# Reshaping a nanobody against a YopX domain protein

The target is a YopX domain-containing protein from Pedobacter kyungheensis: MGMYNILKTEVQCAYCKNFFEGNIQFKFGDTWLYEYSIGDAIKWGGLDVGSSSYDKVKVYGLLEEDKCLICGLEIEYEYDIIVEKNIIKCVIPISSMDEYNSTDGNYHVL

The starting binder is a 121-residue nanobody: QVQLVESGGRLVQTGGSLRLSCAASGDTFGITTMGWFRQAPGKEREFVAAITWSDDSTYYADSVAGRFTISRDNAKNTVALQMNSLKPEDTAIYYCAALKKLSPYRTRAYWGQGTQVTVSS

Modelled complex:
Amino acid sequence: MGMYNILKTEVQCAYCKNFFEGNIQFKFGDTWLYEYSIGDAIKWGGLDVGSSSYDKVKVYGLLEEDKCLICGLEIEYEYDIIVEKNIIKCVIPISSMDEYNSTDGNYHVL
Amino acid sequence: QVQLVESGGRLVQTGGSLRLSCAASGDTFGITTMGWFRQAPGKEREFVAAITWSDDSTYYADSVAGRFTISRDNAKNTVALQMNSLKPEDTAIYYCAALKKLSPYRTRAYWGQGTQVTVSS
Repeated sequence: MGMYNILKTEVQCAYCKNFFEGNIQFKFGDTWLYEYSIGDAIKWGGLDVGSSSYDKVKVYGLLEEDKCLICGLEIEYEYDIIVEKNIIKCVIPISSMDEYNSTDGNYHVL
Repeated sequence: QVQLVESGGRLVQTGGSLRLSCAASGDTFGITTMGWFRQAPGKEREFVAAITWSDDSTYYADSVAGRFTISRDNAKNTVALQMNSLKPEDTAIYYCAALKKLSPYRTRAYWGQGTQVTVSS
């Protein structure tokens, strides 16, 4: 299968500190390449990963862009996407992969 | 890195049939899935159909199940969408997409430029 969803949001380059519009891939919800923004509710009812019933979830995100769109340096950024009550709240640089072990690397119920 | 070219979109009458084709070229190693999405004016892009490279498993949106059939053509890097019993609601730009696995965790979607399908009453 291998489908995913896309979170479109500003991301910061750790080198030049500038922001650019990034595309963060994640596997949570109905995974038919839906595009989301911060504040959107996650869609369900298809090829679902996870559950809409979780109160707070940390979702693994991988930046699609492999270069900073401002300075051109090669990057490979990963994120914790925070979902509360089925709403995408924010994105933070990943702290650790360890919490994702029990869900095929896709999410962790908080 | 992967180029996708759709063809076959045109005007057809309600109840008619149409066959779309999509050819992938360039760096096609690692493609795992190809599929069709569509976007009507003023609406979000929606999934239509997909087929996996490994075992030819097929997937369909509920709105097209039983009317559309996705298949791989004889050429390895080509997929087709046979659309039967067309309705005005099927009017949209149809986009071909390919999913390419770049690493264990990274998959990237590549998109064609789209082909217009218009279903008249």

The site has two neighbouring parts. The nanobody's framework and CDR2 gather around target W32 and L33, while CDR3 reaches across target M3, Y4 and Q25 to L63 and E64. Numbering runs sequentially along each chain, with no antibody scheme.

Every structure and outcome here comes from computation, not from an assay. Each mutant is built on and compared with the incumbent, the best design so far. Substitutions always refer to the binder.

## A50W

Problem: How does binding shift, if at all, with A50W?

Solution: Predicted binding shifts downward. A50, in CDR2, packs against target W32, and the tryptophan mutant has no reliable pose. The larger ring may crowd this spot.

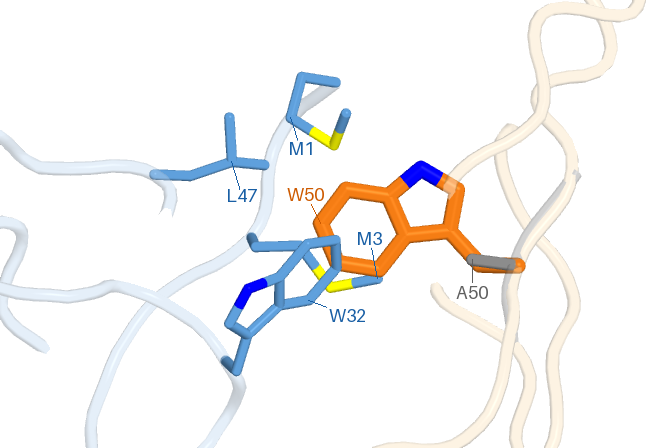
A50W, overlaid on the earlier pose by target M3 and W32, with the old side chain gray, the new one orange and target residues blue. Each close-up shows one of several predicted models, with close polar atoms joined by dashes; some don't hold up in repeat predictions, and the text doesn't count them.

## Y59S

Problem: Which direction does binding move with Y59S?

Solution: Sharply downward, in the prediction. This CDR2 tyrosine rests against target M1 and W32. Serine probably offers too little surface to replace the ring, and no convincing complex emerges.

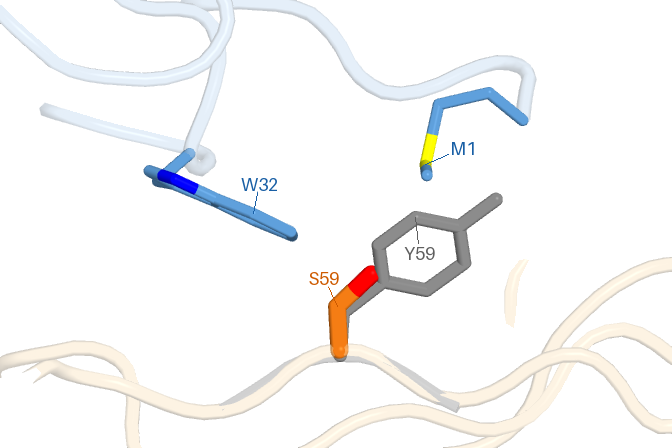
Y59S, overlaid on the earlier pose by target M1 and W32.

## R106Q

Problem: Does the R106Q mutant lose affinity?

Solution: Yes, predicted affinity falls. R106, in CDR3, hydrogen-bonds to the backbone of target L63 and E64. Glutamine is shorter and uncharged, which may suit this acidic area less, and the pose becomes uncertain.

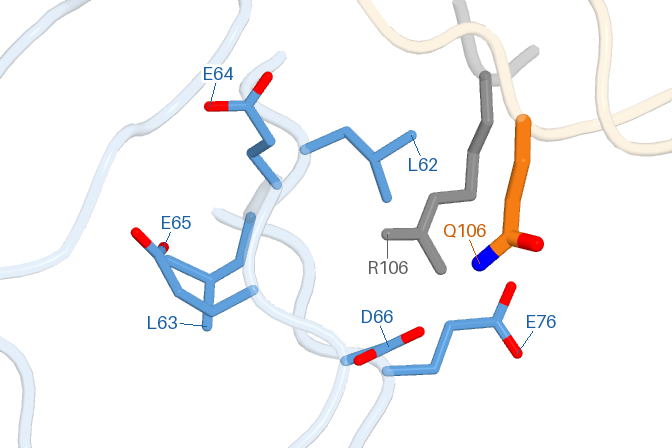
R106Q, overlaid on the earlier pose by target L63 and E64.

## L99F, T107V and R108I

Problem: How does binding shift with L99F, T107V and R108I together?

Solution: Computed binding drops steeply. In the incumbent's CDR3, L99 packs against target M3 and L33, T107 meets Y4 and Q25, and R108 grazes Y4, Q25 and E64. The mutant cannot be placed confidently, and no one substitution can be blamed.

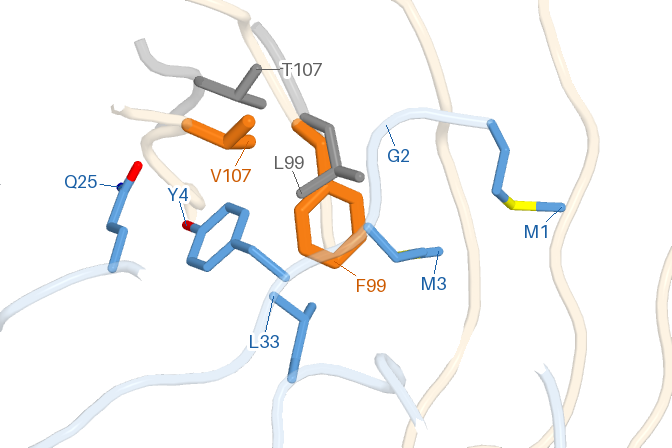
L99F and T107V, overlaid on the earlier pose by target M3, Y4 and L33.

## A50R, R106I and T107N

Problem: Which way does binding move with A50R, R106I and T107N?

Solution: Far downward, as modelled, with no dependable pose. A charge arrives beside target W32, the side chain bonding to L63 and E64 turns nonpolar, and an amide replaces threonine against Y4. Any of these could contribute.

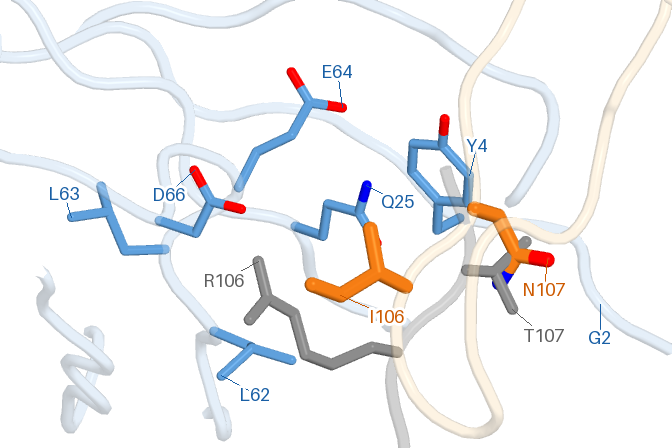
R106I and T107N near target Y4, L63 and E64.

## T107V

Problem: Does T107V alone cost affinity?

Solution: No, it gains predicted affinity and becomes the incumbent. Like threonine, valine packs against target Y4 and keeps a backbone hydrogen bond to Q25. Trading a hydroxyl for a methyl plausibly suits the aromatic neighbour.

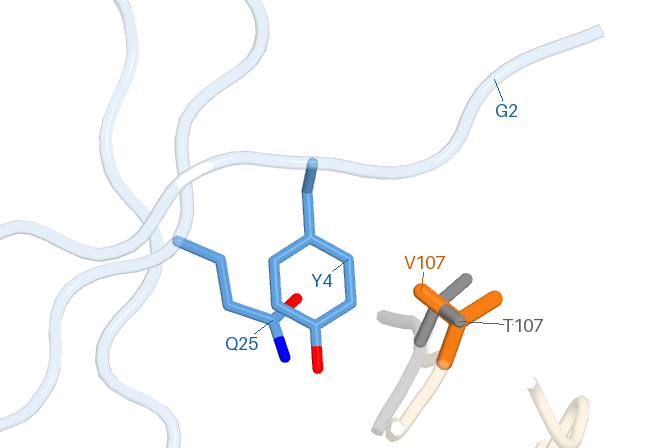
T107V beside target Y4 and Q25.

## A50W with V107 in place

Problem: How does binding shift with A50W on this background?

Solution: Predicted binding falls a long way. Alanine still sits against target W32, and replacing it again leaves the pose unresolved, consistent with limited room.

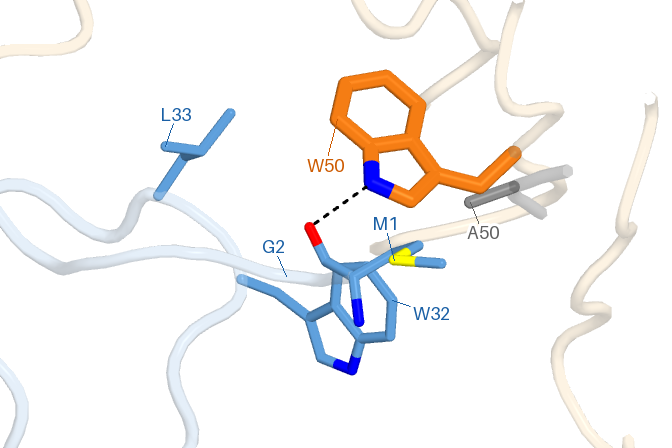
A50W near target W32 and L33.

## R106Y

Problem: Which direction does binding move with R106Y?

Solution: Steeply downward, by prediction. Here R106 packs on target L62, hydrogen-bonds to the L63 backbone and forms a salt bridge with E76. A neutral ring cannot supply that charge pairing, and no reliable pose is found.

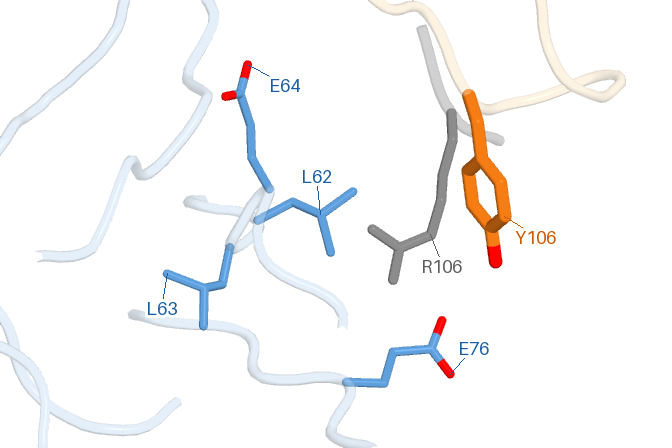
R106Y, overlaid on the earlier pose by target L62, L63 and E76.

## Y105R

Problem: Does the Y105R mutant lose affinity?

Solution: No, modelled affinity rises, and the incumbent now carries Y105R and T107V. The CDR3 tyrosine only brushes target L62, and arginine only brushes Y60 and L62. Such faint contacts do not explain the gain.

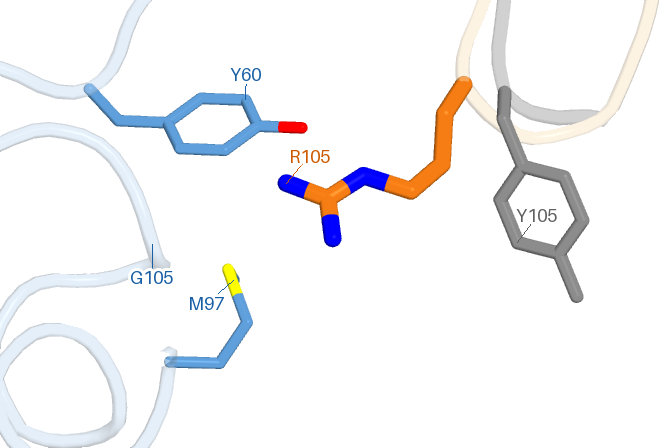
Y105R near target Y60 and M97.

## A50W with R105 and V107 in place

Problem: How does binding shift with A50W now?

Solution: It shifts downward in the model. This time tryptophan finds a pose, touching target M3 as well as W32, but binder T33 loses its contact with M3. The ring seems to displace a neighbour's packing.

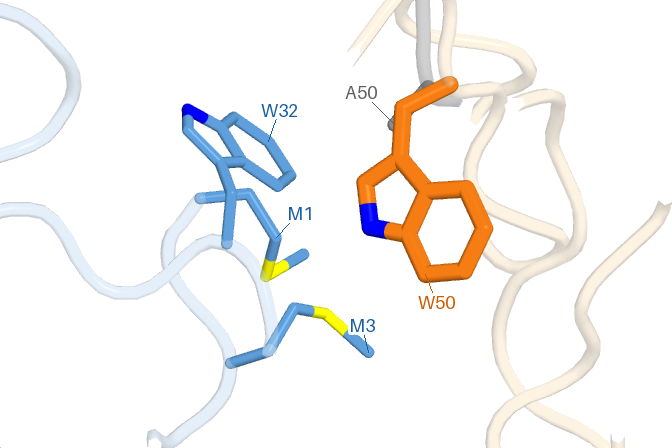
A50W beside target M3 and W32.

## R106K

Problem: Which way does binding move with R106K?

Solution: Predicted binding moves far downward. Lysine keeps arginine's packing on target L62 and its bonds to the L63 and E64 backbone. Elsewhere, binder R108 loses its salt bridge with E64, and binder L99 trades Y4 for L33. The cost may lie in this wider rearrangement of CDR3.

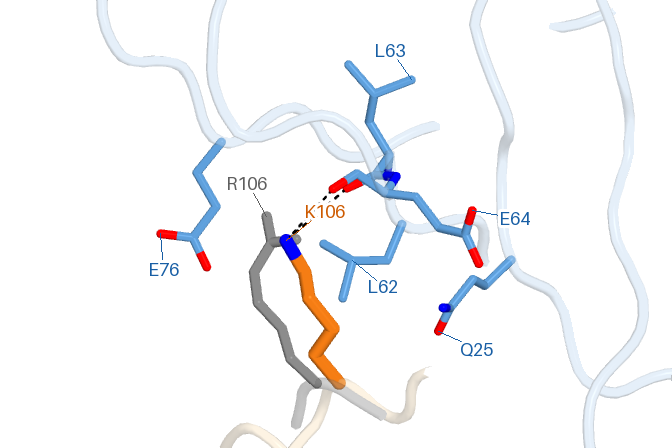
R106K beside target L62, L63 and E64.

## L99V

Problem: Does L99V cost affinity?

Solution: Yes, a large loss is predicted. Leucine spans target M3 and Y4, while the shorter valine reaches only M3. Binder Y59 also slips off target M1. In this loop, valine appears to leave a gap.

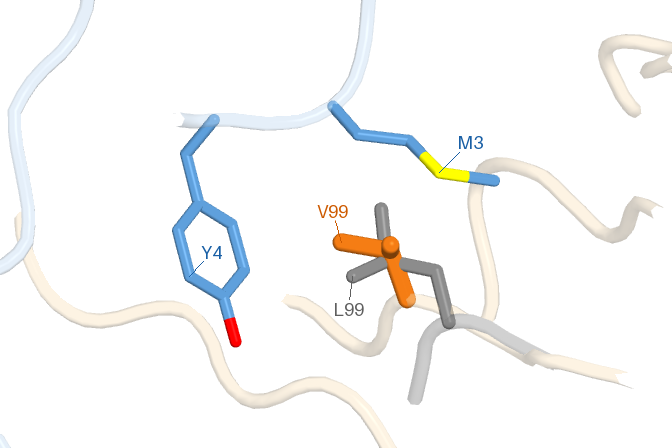
L99V beside target M3 and Y4.

## W53L, R105F and V107Y

Problem: How does binding shift with W53L, R105F and V107Y?

Solution: Computed binding falls sharply. Position 53, in CDR2, has no lasting target contact either way, and 105 stays marginal, now grazing target Q25 and L62. Tyrosine at 107 keeps the Y4 packing and Q25 bond. The contacts offer no clear cause.

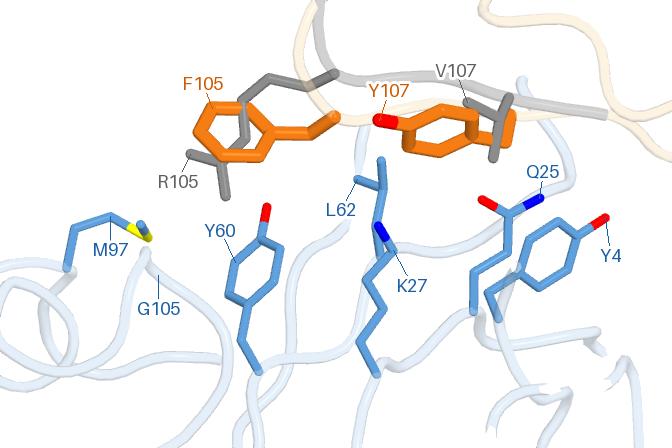
R105F and V107Y near target Y4, Q25 and L62.

## L99F

Problem: Which direction does binding move with L99F alone?

Solution: Far downward, in the prediction. Phenylalanine keeps target M3 but exchanges Y4 for L33, and binder R108 parts from target E64. The rigid ring may seat the loop differently.

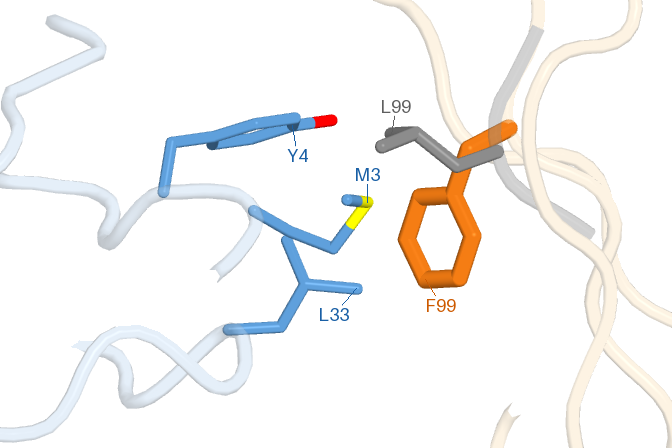
L99F beside target M3, Y4 and L33.

## R106M

Problem: Does the R106M mutant lose affinity?

Solution: Yes, predicted affinity is lost. Methionine packs against target Q25, L62 and E64, but its side chain cannot donate arginine's hydrogen bonds to the L63 and E64 backbone. Packing alone seems a poor replacement.

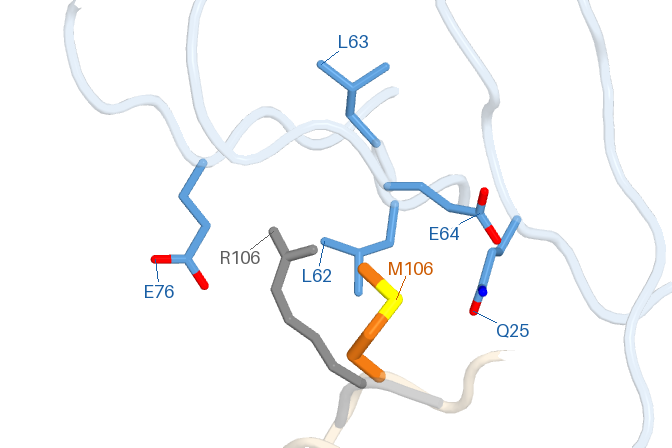
R106M beside target Q25, L62 and E64.

## A50Y, Y59M and R105W

Problem: How does binding shift with A50Y, Y59M and R105W?

Solution: Modelled binding drops steeply, and the pose is uncertain. The mutant adds bulk beside target W32, removes the ring packed on M1, W32 and L47, and drops the charge near Y60. These effects cannot be separated.

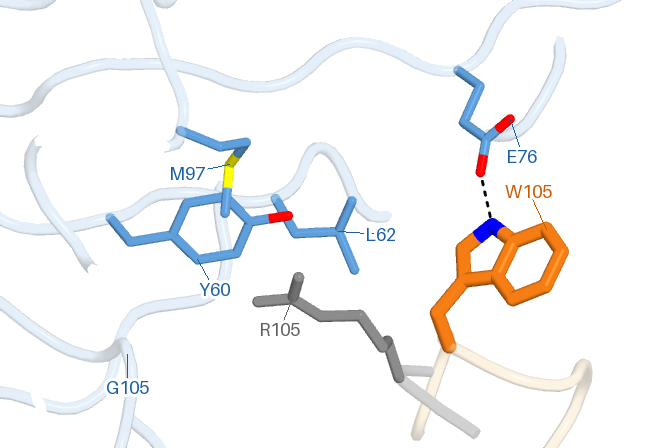
R105W near target Y60 and L62.

## A50P, R106K and V107I

Problem: Which way does binding move with A50P, R106K and V107I?

Solution: Far downward, as computed. Proline touches target M1 as well as W32, lysine bonds to L63 but no longer E64, and isoleucine keeps valine's contacts. Binder T33, Y59 and L99 lose target M3, M1 and Y4 respectively, suggesting a broadly loosened fit.

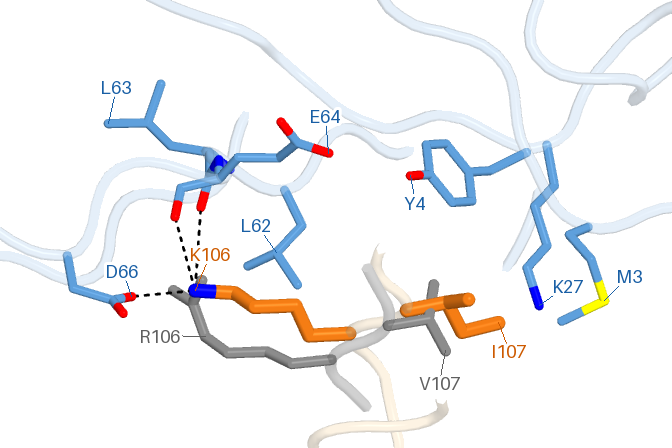
R106K and V107I near target Y4, L62 and L63.

## L99V, R106K and V107F

Problem: Does combining L99V, R106K and V107F cost affinity?

Solution: No, predicted affinity improves, and all three are kept. V99 now packs against target M3, Y4 and L33. K106 lies on L62 and E64, bonding to the backbone of E64 but no longer L63. F107 keeps Y4 and Q25 and adds K27, while binder F37 gains M3.

L99V and R106K each fare much worse alone, so their effects depend on context. The phenyl ring may reseat the loop, but V107F is never tested by itself. The Y59 contact with target M1 and the R108 salt bridge with E64 both disappear, so neither seems essential.

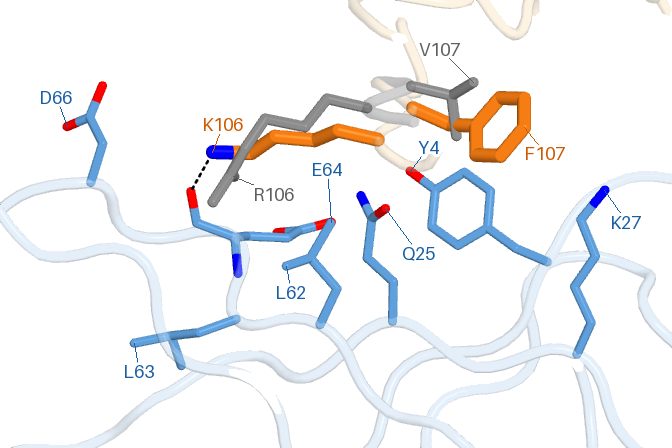
R106K and V107F near target Y4, K27, L62 and E64.

## The final design

The best design overall carries L99V, Y105R, R106K and T107F, the last reached through valine. Its predicted binding is far better than the start's, though the modelled interface is only moderately confident.

Its sequence is: QVQLVESGGRLVQTGGSLRLSCAASGDTFGITTMGWFRQAPGKEREFVAAITWSDDSTYYADSVAGRFTISRDNAKNTVALQMNSLKPEDTAIYYCAAVKKLSPRKFRAYWGQGTQVTVSS

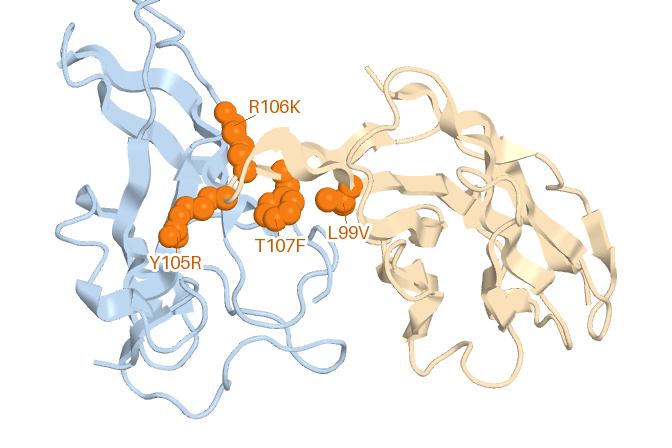
The final complex, with the target pale blue, the binder pale orange and side chains that differ from the start as orange spheres.

## What this target wants

The predictions favor a hydrophobic cradle for target W32 and L33, built from binder F37, F47, W111, a small A50 and an aromatic Y59. At its edge, binder E44 pairs with target K43, and binder R45 bonds to the L33 backbone.

In CDR3, they favor an aliphatic residue at 99 that reaches target M3 and Y4, and nonpolar valine or phenylalanine at 107 against Y4. Binder 107 and A109 also make backbone hydrogen bonds to target Q25 and Y4. Arginine is preferred at 105, near target Y60, and a long, positive hydrogen-bond donor at 106, near E64.

They disfavor bulk at 50, serine at 59, phenylalanine at 99 and neutral side chains at 106. Positions 99, 106 and 107 are best judged together, since V99 and K106 come out ahead only when combined with each other and F107.